Client: My target is a DUF5615 domain-containing protein from Pseudomonadota, with this sequence: MKPRFKLDENLPSWAGELLRDENYDVETVLSEQLGGAVDSVILDACRAEMRVLVTLDLDFADIRAYPPKNHHGIWVLRPDQQSLHSILGLLRGATKLLATEVPDARLWIVESQRIRIRE

The starting design is a 91-residue minibinder: SEREYFVDYLDKDPAWAALELAAAIYDKGDALAGFKVLADGIDKGYNERPFRLLILEFLENYDPKNENMVKAAEFLKENAEKFAPVLKAAQ

Predicted structure:
């Protein structure tokens, strides 16, 4: 029952390696997909592959557009700065929370000092 | 429904703490000083597995016009034996 991940192309490659070091199955999204159709195509791929989407794109935080019950998890990362240290801290915090929370059918808003979970 | 968890930044893993410090220094433009923090952690016997994350970021964003990055790369070469296990942990 270990979650599997798909990372948005805007995330640095070491983000995937951080998760793989914890023995998670990780894939990345192809960068050639565009626009609003790109967003739904990305999430459809995550649904088909039963993966948690990890993204910096706040559009995925809209629970009316992407009801949590209809996907296998979305992590929307909200770093204070788009910097190595900030994103590293968010991913470390989220991966540590996996000991307590399951990501399936949940929206996680991952911030520097807190993680909010919607279901 | 909604619930929240507060994240504690005091990471008790000394290797992760060293990585976080090195990452903050790196973000300010000082890759060389960041790598020296990693080297100190290796010398102290910390579990260096996560250190490769910073090295991956550096290699993917390497700019030969940046004098600090050139010096950081030279530091890695001068300490290649010390850093070799860090890169092997990635495989």
């Amino acid at each position: 029952m270990k979650p599997r991940f798909k990372l948005d192309e805007n995330l640095p490659s070491w983000a995937g390696e951080l998760l793989r070091d914890e023995n998670y199955d990780v894939e990345t999204v192809l960068s050639e997909q565009l626009g609003g159709a790109v967003d739904s195509v990305i999430l459809d791929a995550c649904r088909a592959e039963m993966r948690v989407l990890v993204t910096l794109d706040l559009d995925f935080a809209d629970i009316r557009a992407y009801p949590p019950k209809n996907h296998h998890g979305i992590w929307v990362l909200r770093p204070d700065q788009q910097s190595l240290h900030s994103i590293l801290g968010l991913l470390r915090g989220a991966t540590k929370l996996l000991a307590t929370e399951v990501p399936d059918a949940r929206l996680w808003i991952v911030e520097s000092q807190r993680i909010r979970i919607r279901e | 429904s909604e619930r929240e968890y507060f994240v504690d930044y005091l990471d008790k893993d000394p290797a992760w703490a060293a990585l976080e410090l090195a990452a903050a220094i790196y973000d300010k433009g000082d890759a060389l000083a960041g790598f020296k923090v990693l080297a100190d952690g290796i010398d102290k016997g910390y579990n260096e597995r996560p250190f490769r994350l910073l090295i991956l970021e550096f290699l993917e964003n390497y700019d030969p016009k940046n004098e600090n990055m050139v010096k950081a790369a030279e530091f890695l070469k001068e300490n290649a034996e010390k850093f070799a296990p860090v890169l092997k942990a990635a495989q």

How does it sit?

Consultant: Its first strand pairs with the target's strand around I115 and I117. Its first and third helices cover target W14, L18, L84 and L88, with polar contacts around the rim. All structures and binding effects here, however plausible, are computed rather than measured. Each candidate is compared with the running best, and only improvements carry forward.

Client: Binder E60, in the third helix, hydrogen-bonds to target S13. How does E60F alter the interaction?

Consultant: The predicted interaction is diminished. Phenylalanine only grazes S13, so the edit probably gives up a hydrogen bond for almost no packing.

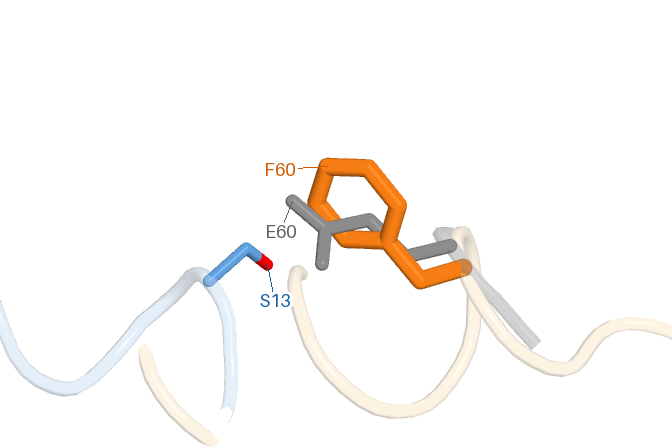
E60F beside target S13, with the old side chain gray, the new one orange and target residues blue. These views use one predicted model apiece and draw its polar contacts as dashes; only those that persist from model to model count as bonds in the text.

Client: In the same helix, binder R52 forms salt bridges with target E17 and D21. With R52I, should we expect improvement?

Consultant: No, expect a steep decline. Isoleucine rests against target W14, both bridges vanish, and contacts shift elsewhere. That acidic patch seems to need a positive partner.

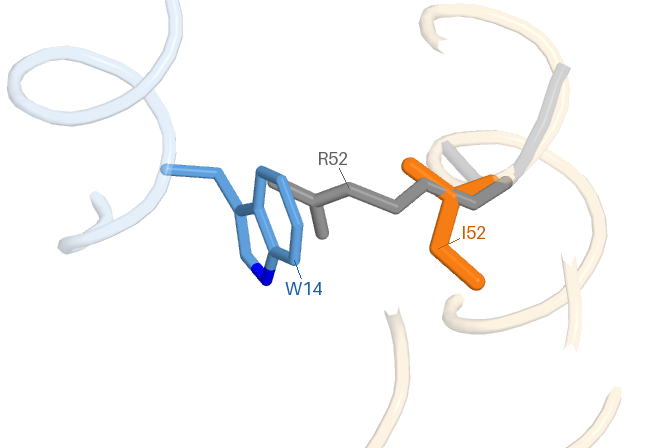
R52I with target W14.

Client: Binder R3, in the strand, bridges to target E101 and E119 and pairs with I117, but lies near the like-charged R106. Is binding gained or reduced with R3H?

Consultant: Neither; predicted binding is about the same. Histidine keeps the backbone pairing and hydrogen-bonds to E119. Relief from repulsion may offset the lost bridges.

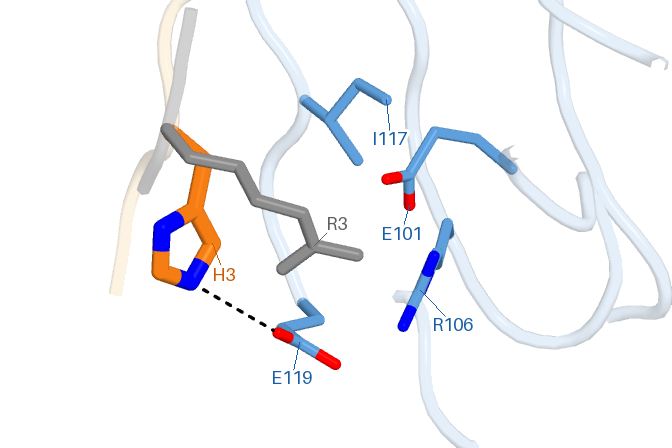
R3H with target E101, R106, I117 and E119.

Client: Binder L53, in the third helix, lies against target W14, E17 and L18. What is the impact of L53Y?

Consultant: Predicted binding strength increases, and this becomes the running best. Tyrosine keeps those contacts and adds a hydrogen bond to target D21. A ring with a polar tip likely suits this boundary between hydrophobic and acidic surface.

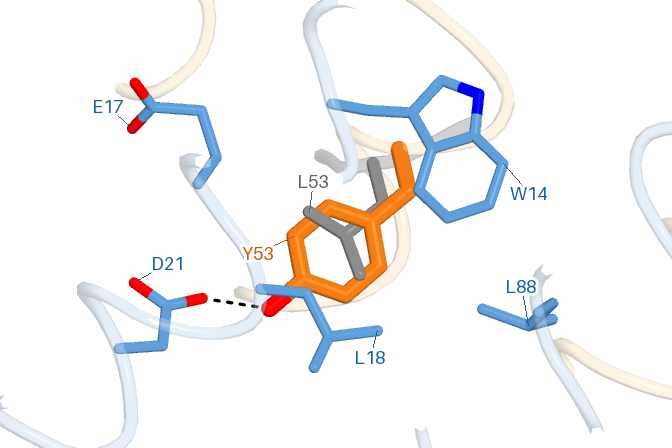
L53Y with target W14, E17, L18, D21 and L88.

Client: Binder Y26, in the first helix, touches target L84. What does Y26F do to binding?

Consultant: It leaves modelled binding essentially unchanged. Phenylalanine meets L84 too, suggesting the hydroxyl contributes little.

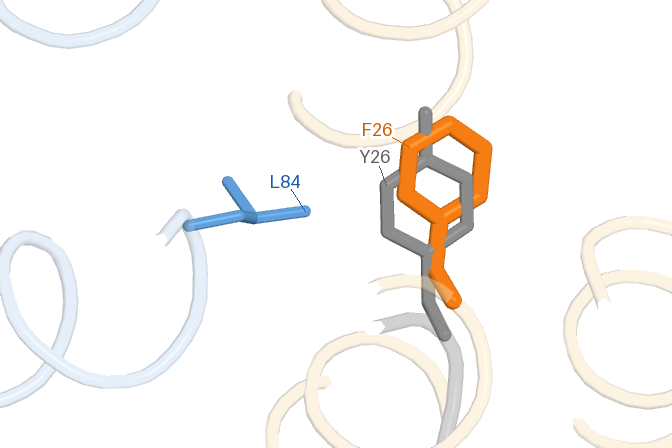
Y26F with target L84.

Client: Nearby, binder A23 nestles against target L84 and H85. How does A23D alter the interaction?

Consultant: The predicted interaction is greatly diminished. Aspartate gains hydrogen bonds to H85, but binder W16, L19 and A24 lose contacts with target L18, L88 and H85, respectively. A larger, charged group in this snug spot probably costs more than those bonds repay.

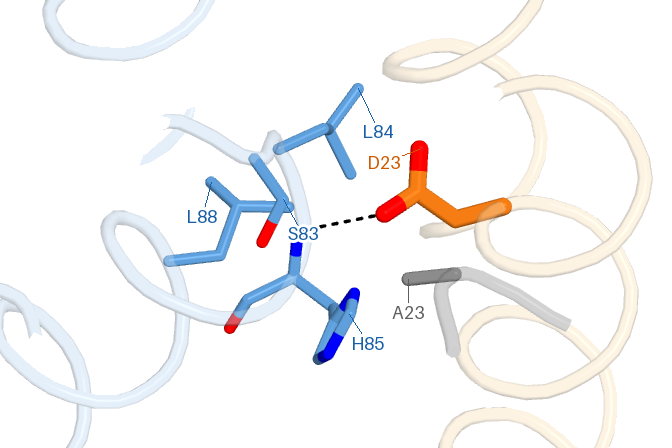
A23D with target S83, L84, H85 and L88.

Client: Binder Y9, in the loop after the strand, touches target S112 and hydrogen-bonds to its backbone. Should Y9L improve the binder?

Consultant: No, expect no meaningful change. Leucine leans on target Q113 instead, so the bond to S112 appears dispensable.

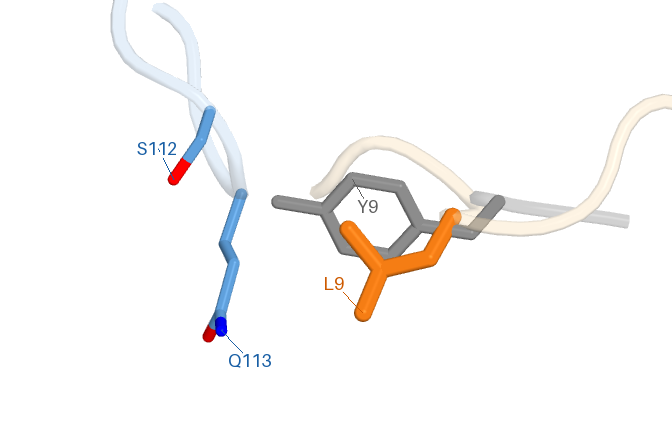
Y9L with target S112 and Q113.

Client: Binder V7 makes a backbone hydrogen bond with target Q113 and also touches R114 and I115. Is binding gained or reduced with V7M?

Consultant: Neither, according to the prediction. Methionine retains those contacts and reaches target L90 and G93. The contacts don't explain why that brings no benefit.

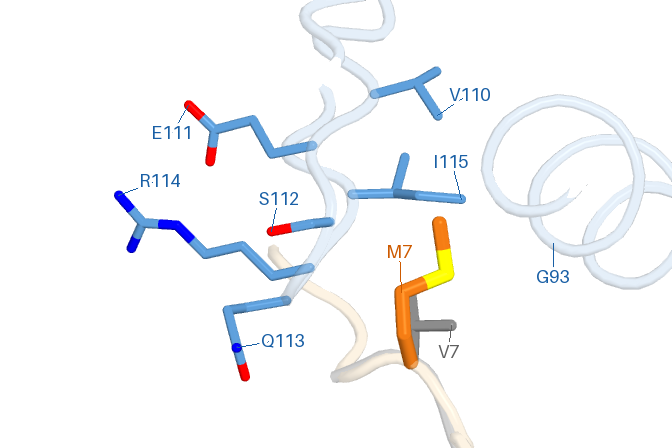
V7M with target G93 and the stretch from V110 to I115.

Client: Back to binder R52 and its bridges to target E17 and D21. What is the impact of R52L?

Consultant: Predicted binding strength decreases sharply. Like isoleucine, leucine touches W14 and forms neither bridge, and the first helix loses contacts with target L84 and L88. Both results suggest that arginine helps hold the binder in position.

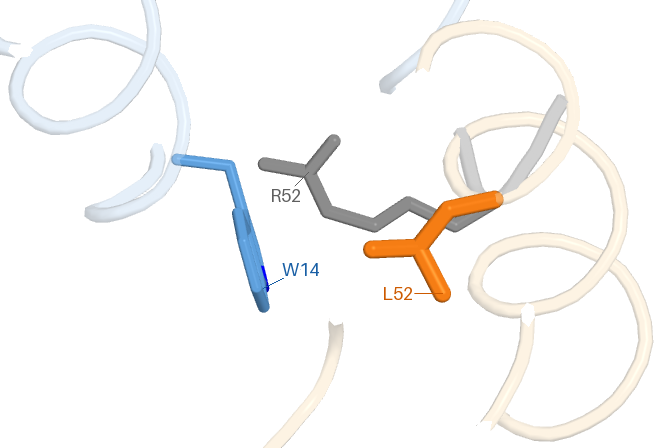
R52L with target W14.

Client: Binder E57, in the third helix, hydrogen-bonds to target W14 and touches L84. What does E57D do?

Consultant: It leaves predicted binding about where it is. Aspartate keeps both interactions, so either acid apparently reaches far enough.

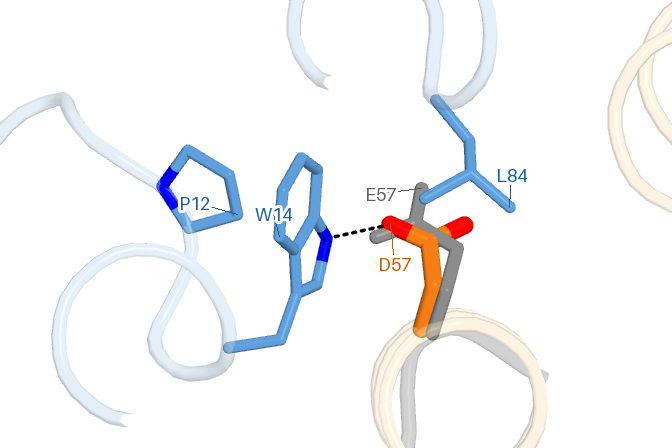
E57D with target P12, W14 and L84.

Client: Binder E20, in the first helix, only brushes target H85 and L88. How does E20W alter the interaction?

Consultant: The modelled interaction is largely unaltered. Tryptophan hydrogen-bonds to H85 and lies against it and target G89, yet the added bulk brings no evident advantage.

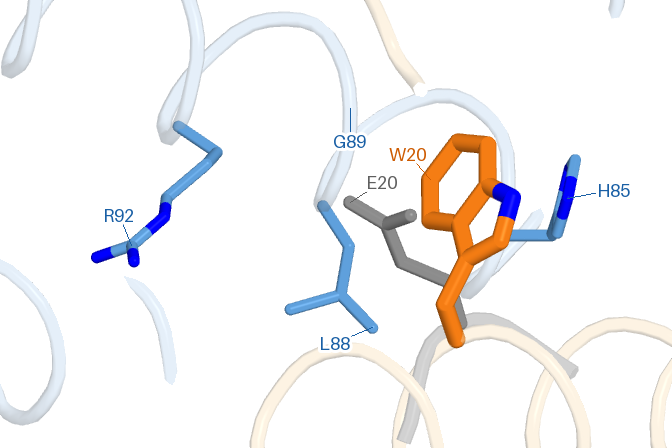
E20W with target H85, L88, G89 and R92.

Client: If we introduced E20M at that same lightly touching glutamate, should we expect improvement?

Consultant: Yes, improvement is expected, and E20M joins L53Y in the running best. Methionine settles against target H85 and L88, and binder Y53 now reaches L88 too. A flexible, nonpolar chain probably fits against that leucine better than either an acid or a rigid ring.

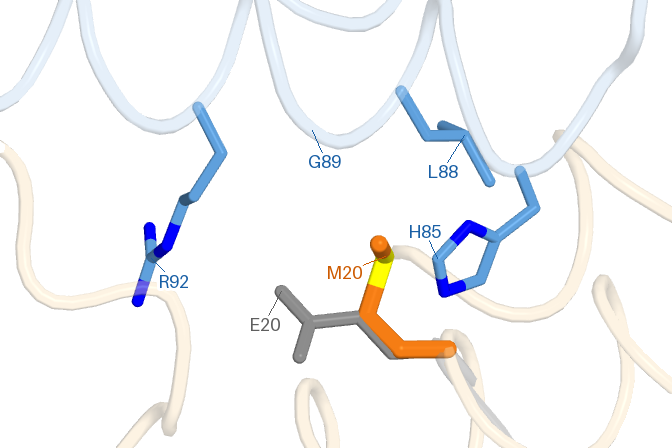
E20M with target H85, L88, G89 and R92.

Client: Binder S1 pairs through its backbone with target E119. Is binding gained or reduced with S1H?

Consultant: Neither; it is predicted to hold steady. The same bond persists, presumably because it needs no particular side chain.

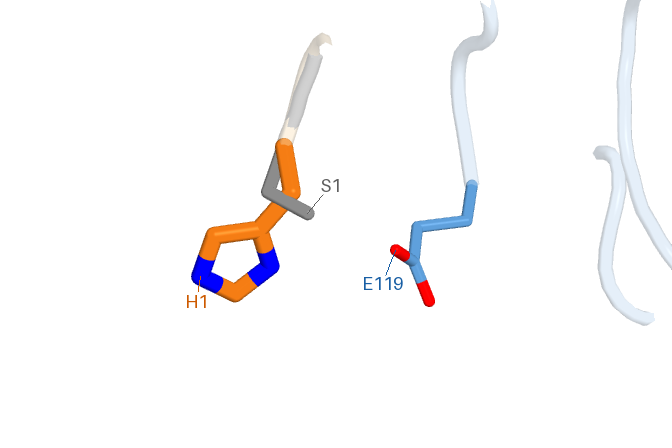
S1H with target E119.

Client: Binder D27, in the first helix, hydrogen-bonds to target S83 and the backbone of L84 and H85. What is the impact of D27Q?

Consultant: Computed binding strength decreases. Glutamine bonds to target Q81 and S83 but loses both backbone bonds. The short, negative aspartate likely caps the start of that target helix, where backbone NH groups need partners, better than a longer, neutral amide.

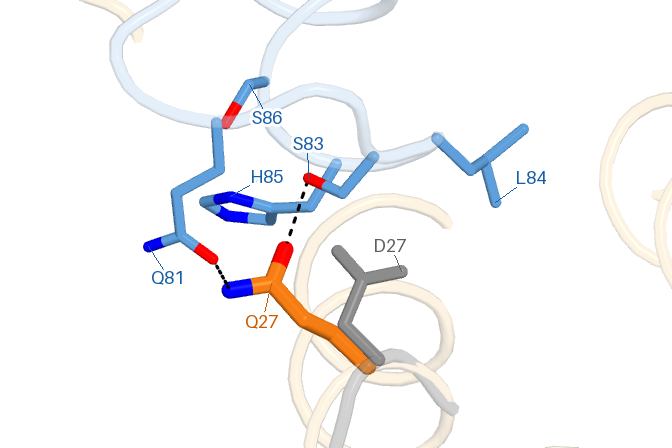
D27Q with target Q81, S83, L84, H85 and S86.

Client: Binder Y5 pairs with target I115, touches L97 and I117, and hydrogen-bonds to E101. What does Y5R do?

Consultant: It leaves predicted binding much the same. Arginine keeps the pairing and the L97 contact, and a salt bridge to E101 may make up for losing I117.

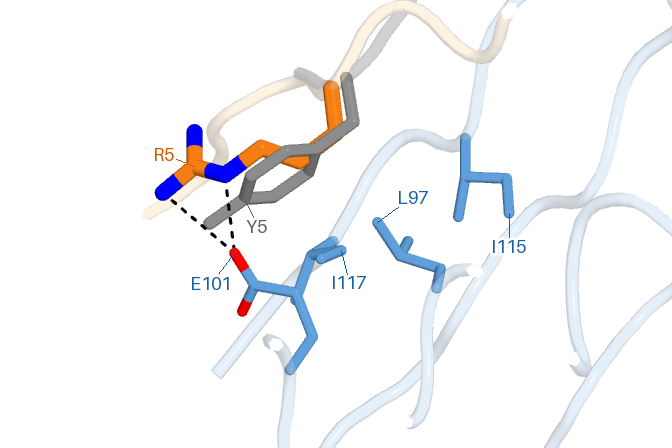
Y5R with target L97, E101, I115 and I117.

Client: Binder E2 forms salt bridges with target R116 and R118. How does E2D alter the interaction?

Consultant: The predicted interaction is essentially unaltered. Aspartate touches R118 but makes neither bridge, suggesting those bridges at the strand's end add little.

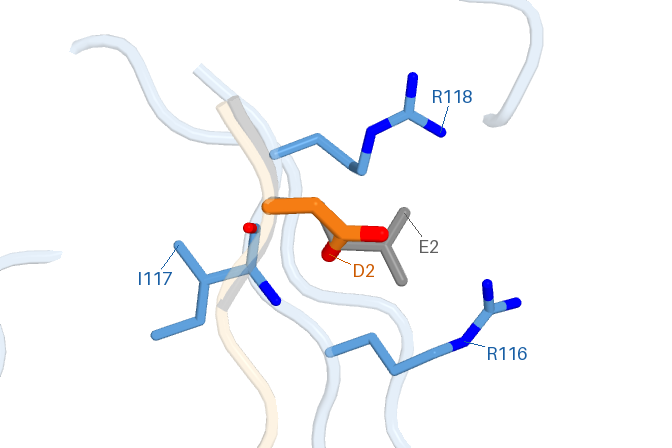
E2D with target R116, I117 and R118.

Client: Returning to binder Y5, against target L97, E101, I115 and I117, should Y5H improve things?

Consultant: No, expect no real change. Histidine loses I117 but keeps the pairing, the L97 contact and a hydrogen bond to E101. All three residues tried here supply those features in some form, which may explain the tolerance.

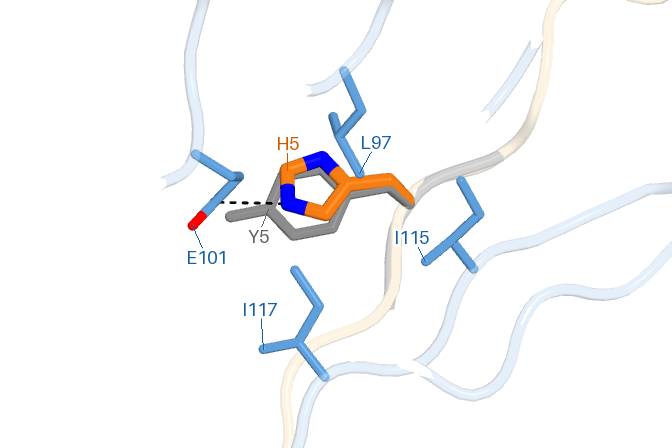
Y5H with target L97, E101, I115 and I117.

Client: Which design is best overall?

Consultant: The one carrying L53Y/E20M, which is predicted to bind far better than the start, with a confidently modelled interface. Its sequence is: SEREYFVDYLDKDPAWAALMLAAAIYDKGDALAGFKVLADGIDKGYNERPFRYLILEFLENYDPKNENMVKAAEFLKENAEKFAPVLKAAQ

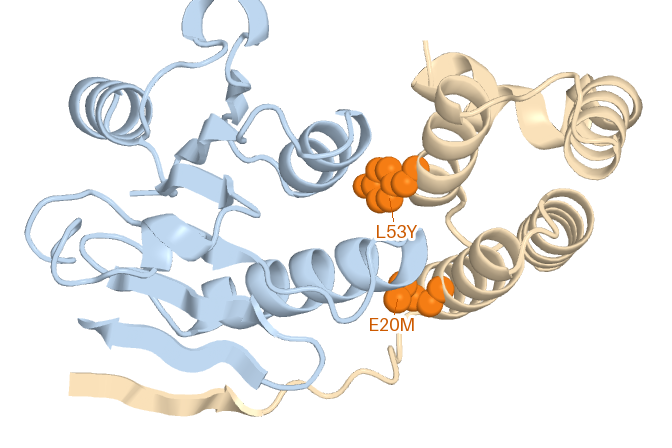
The final complex, target pale blue and binder pale orange, with the side chains changed by L53Y/E20M as orange spheres.

Client: So what does this target want from a binder?

Consultant: The predictions favor close packing over its helical face, ringed by well-placed polar groups. On the binder, that means arginine at 52 for target E17 and D21, tyrosine at 53 to cover W14 and L18 while bonding to D21, and methionine at 20 against H85 and L88. They also favor a small alanine at 23, aspartate at 27 for the backbone of target L84 and H85, and glutamate at 60 for S13.

The strand pairing persists throughout, and binder positions 1, 2, 3, 5, 7 and 9 tolerate the edits tried. Either aromatic tested serves at 26, and either acid at 57. Above all, the predictions argue against branched hydrophobic residues at 52 and aspartate at 23, followed by glutamine at 27 and phenylalanine at 60.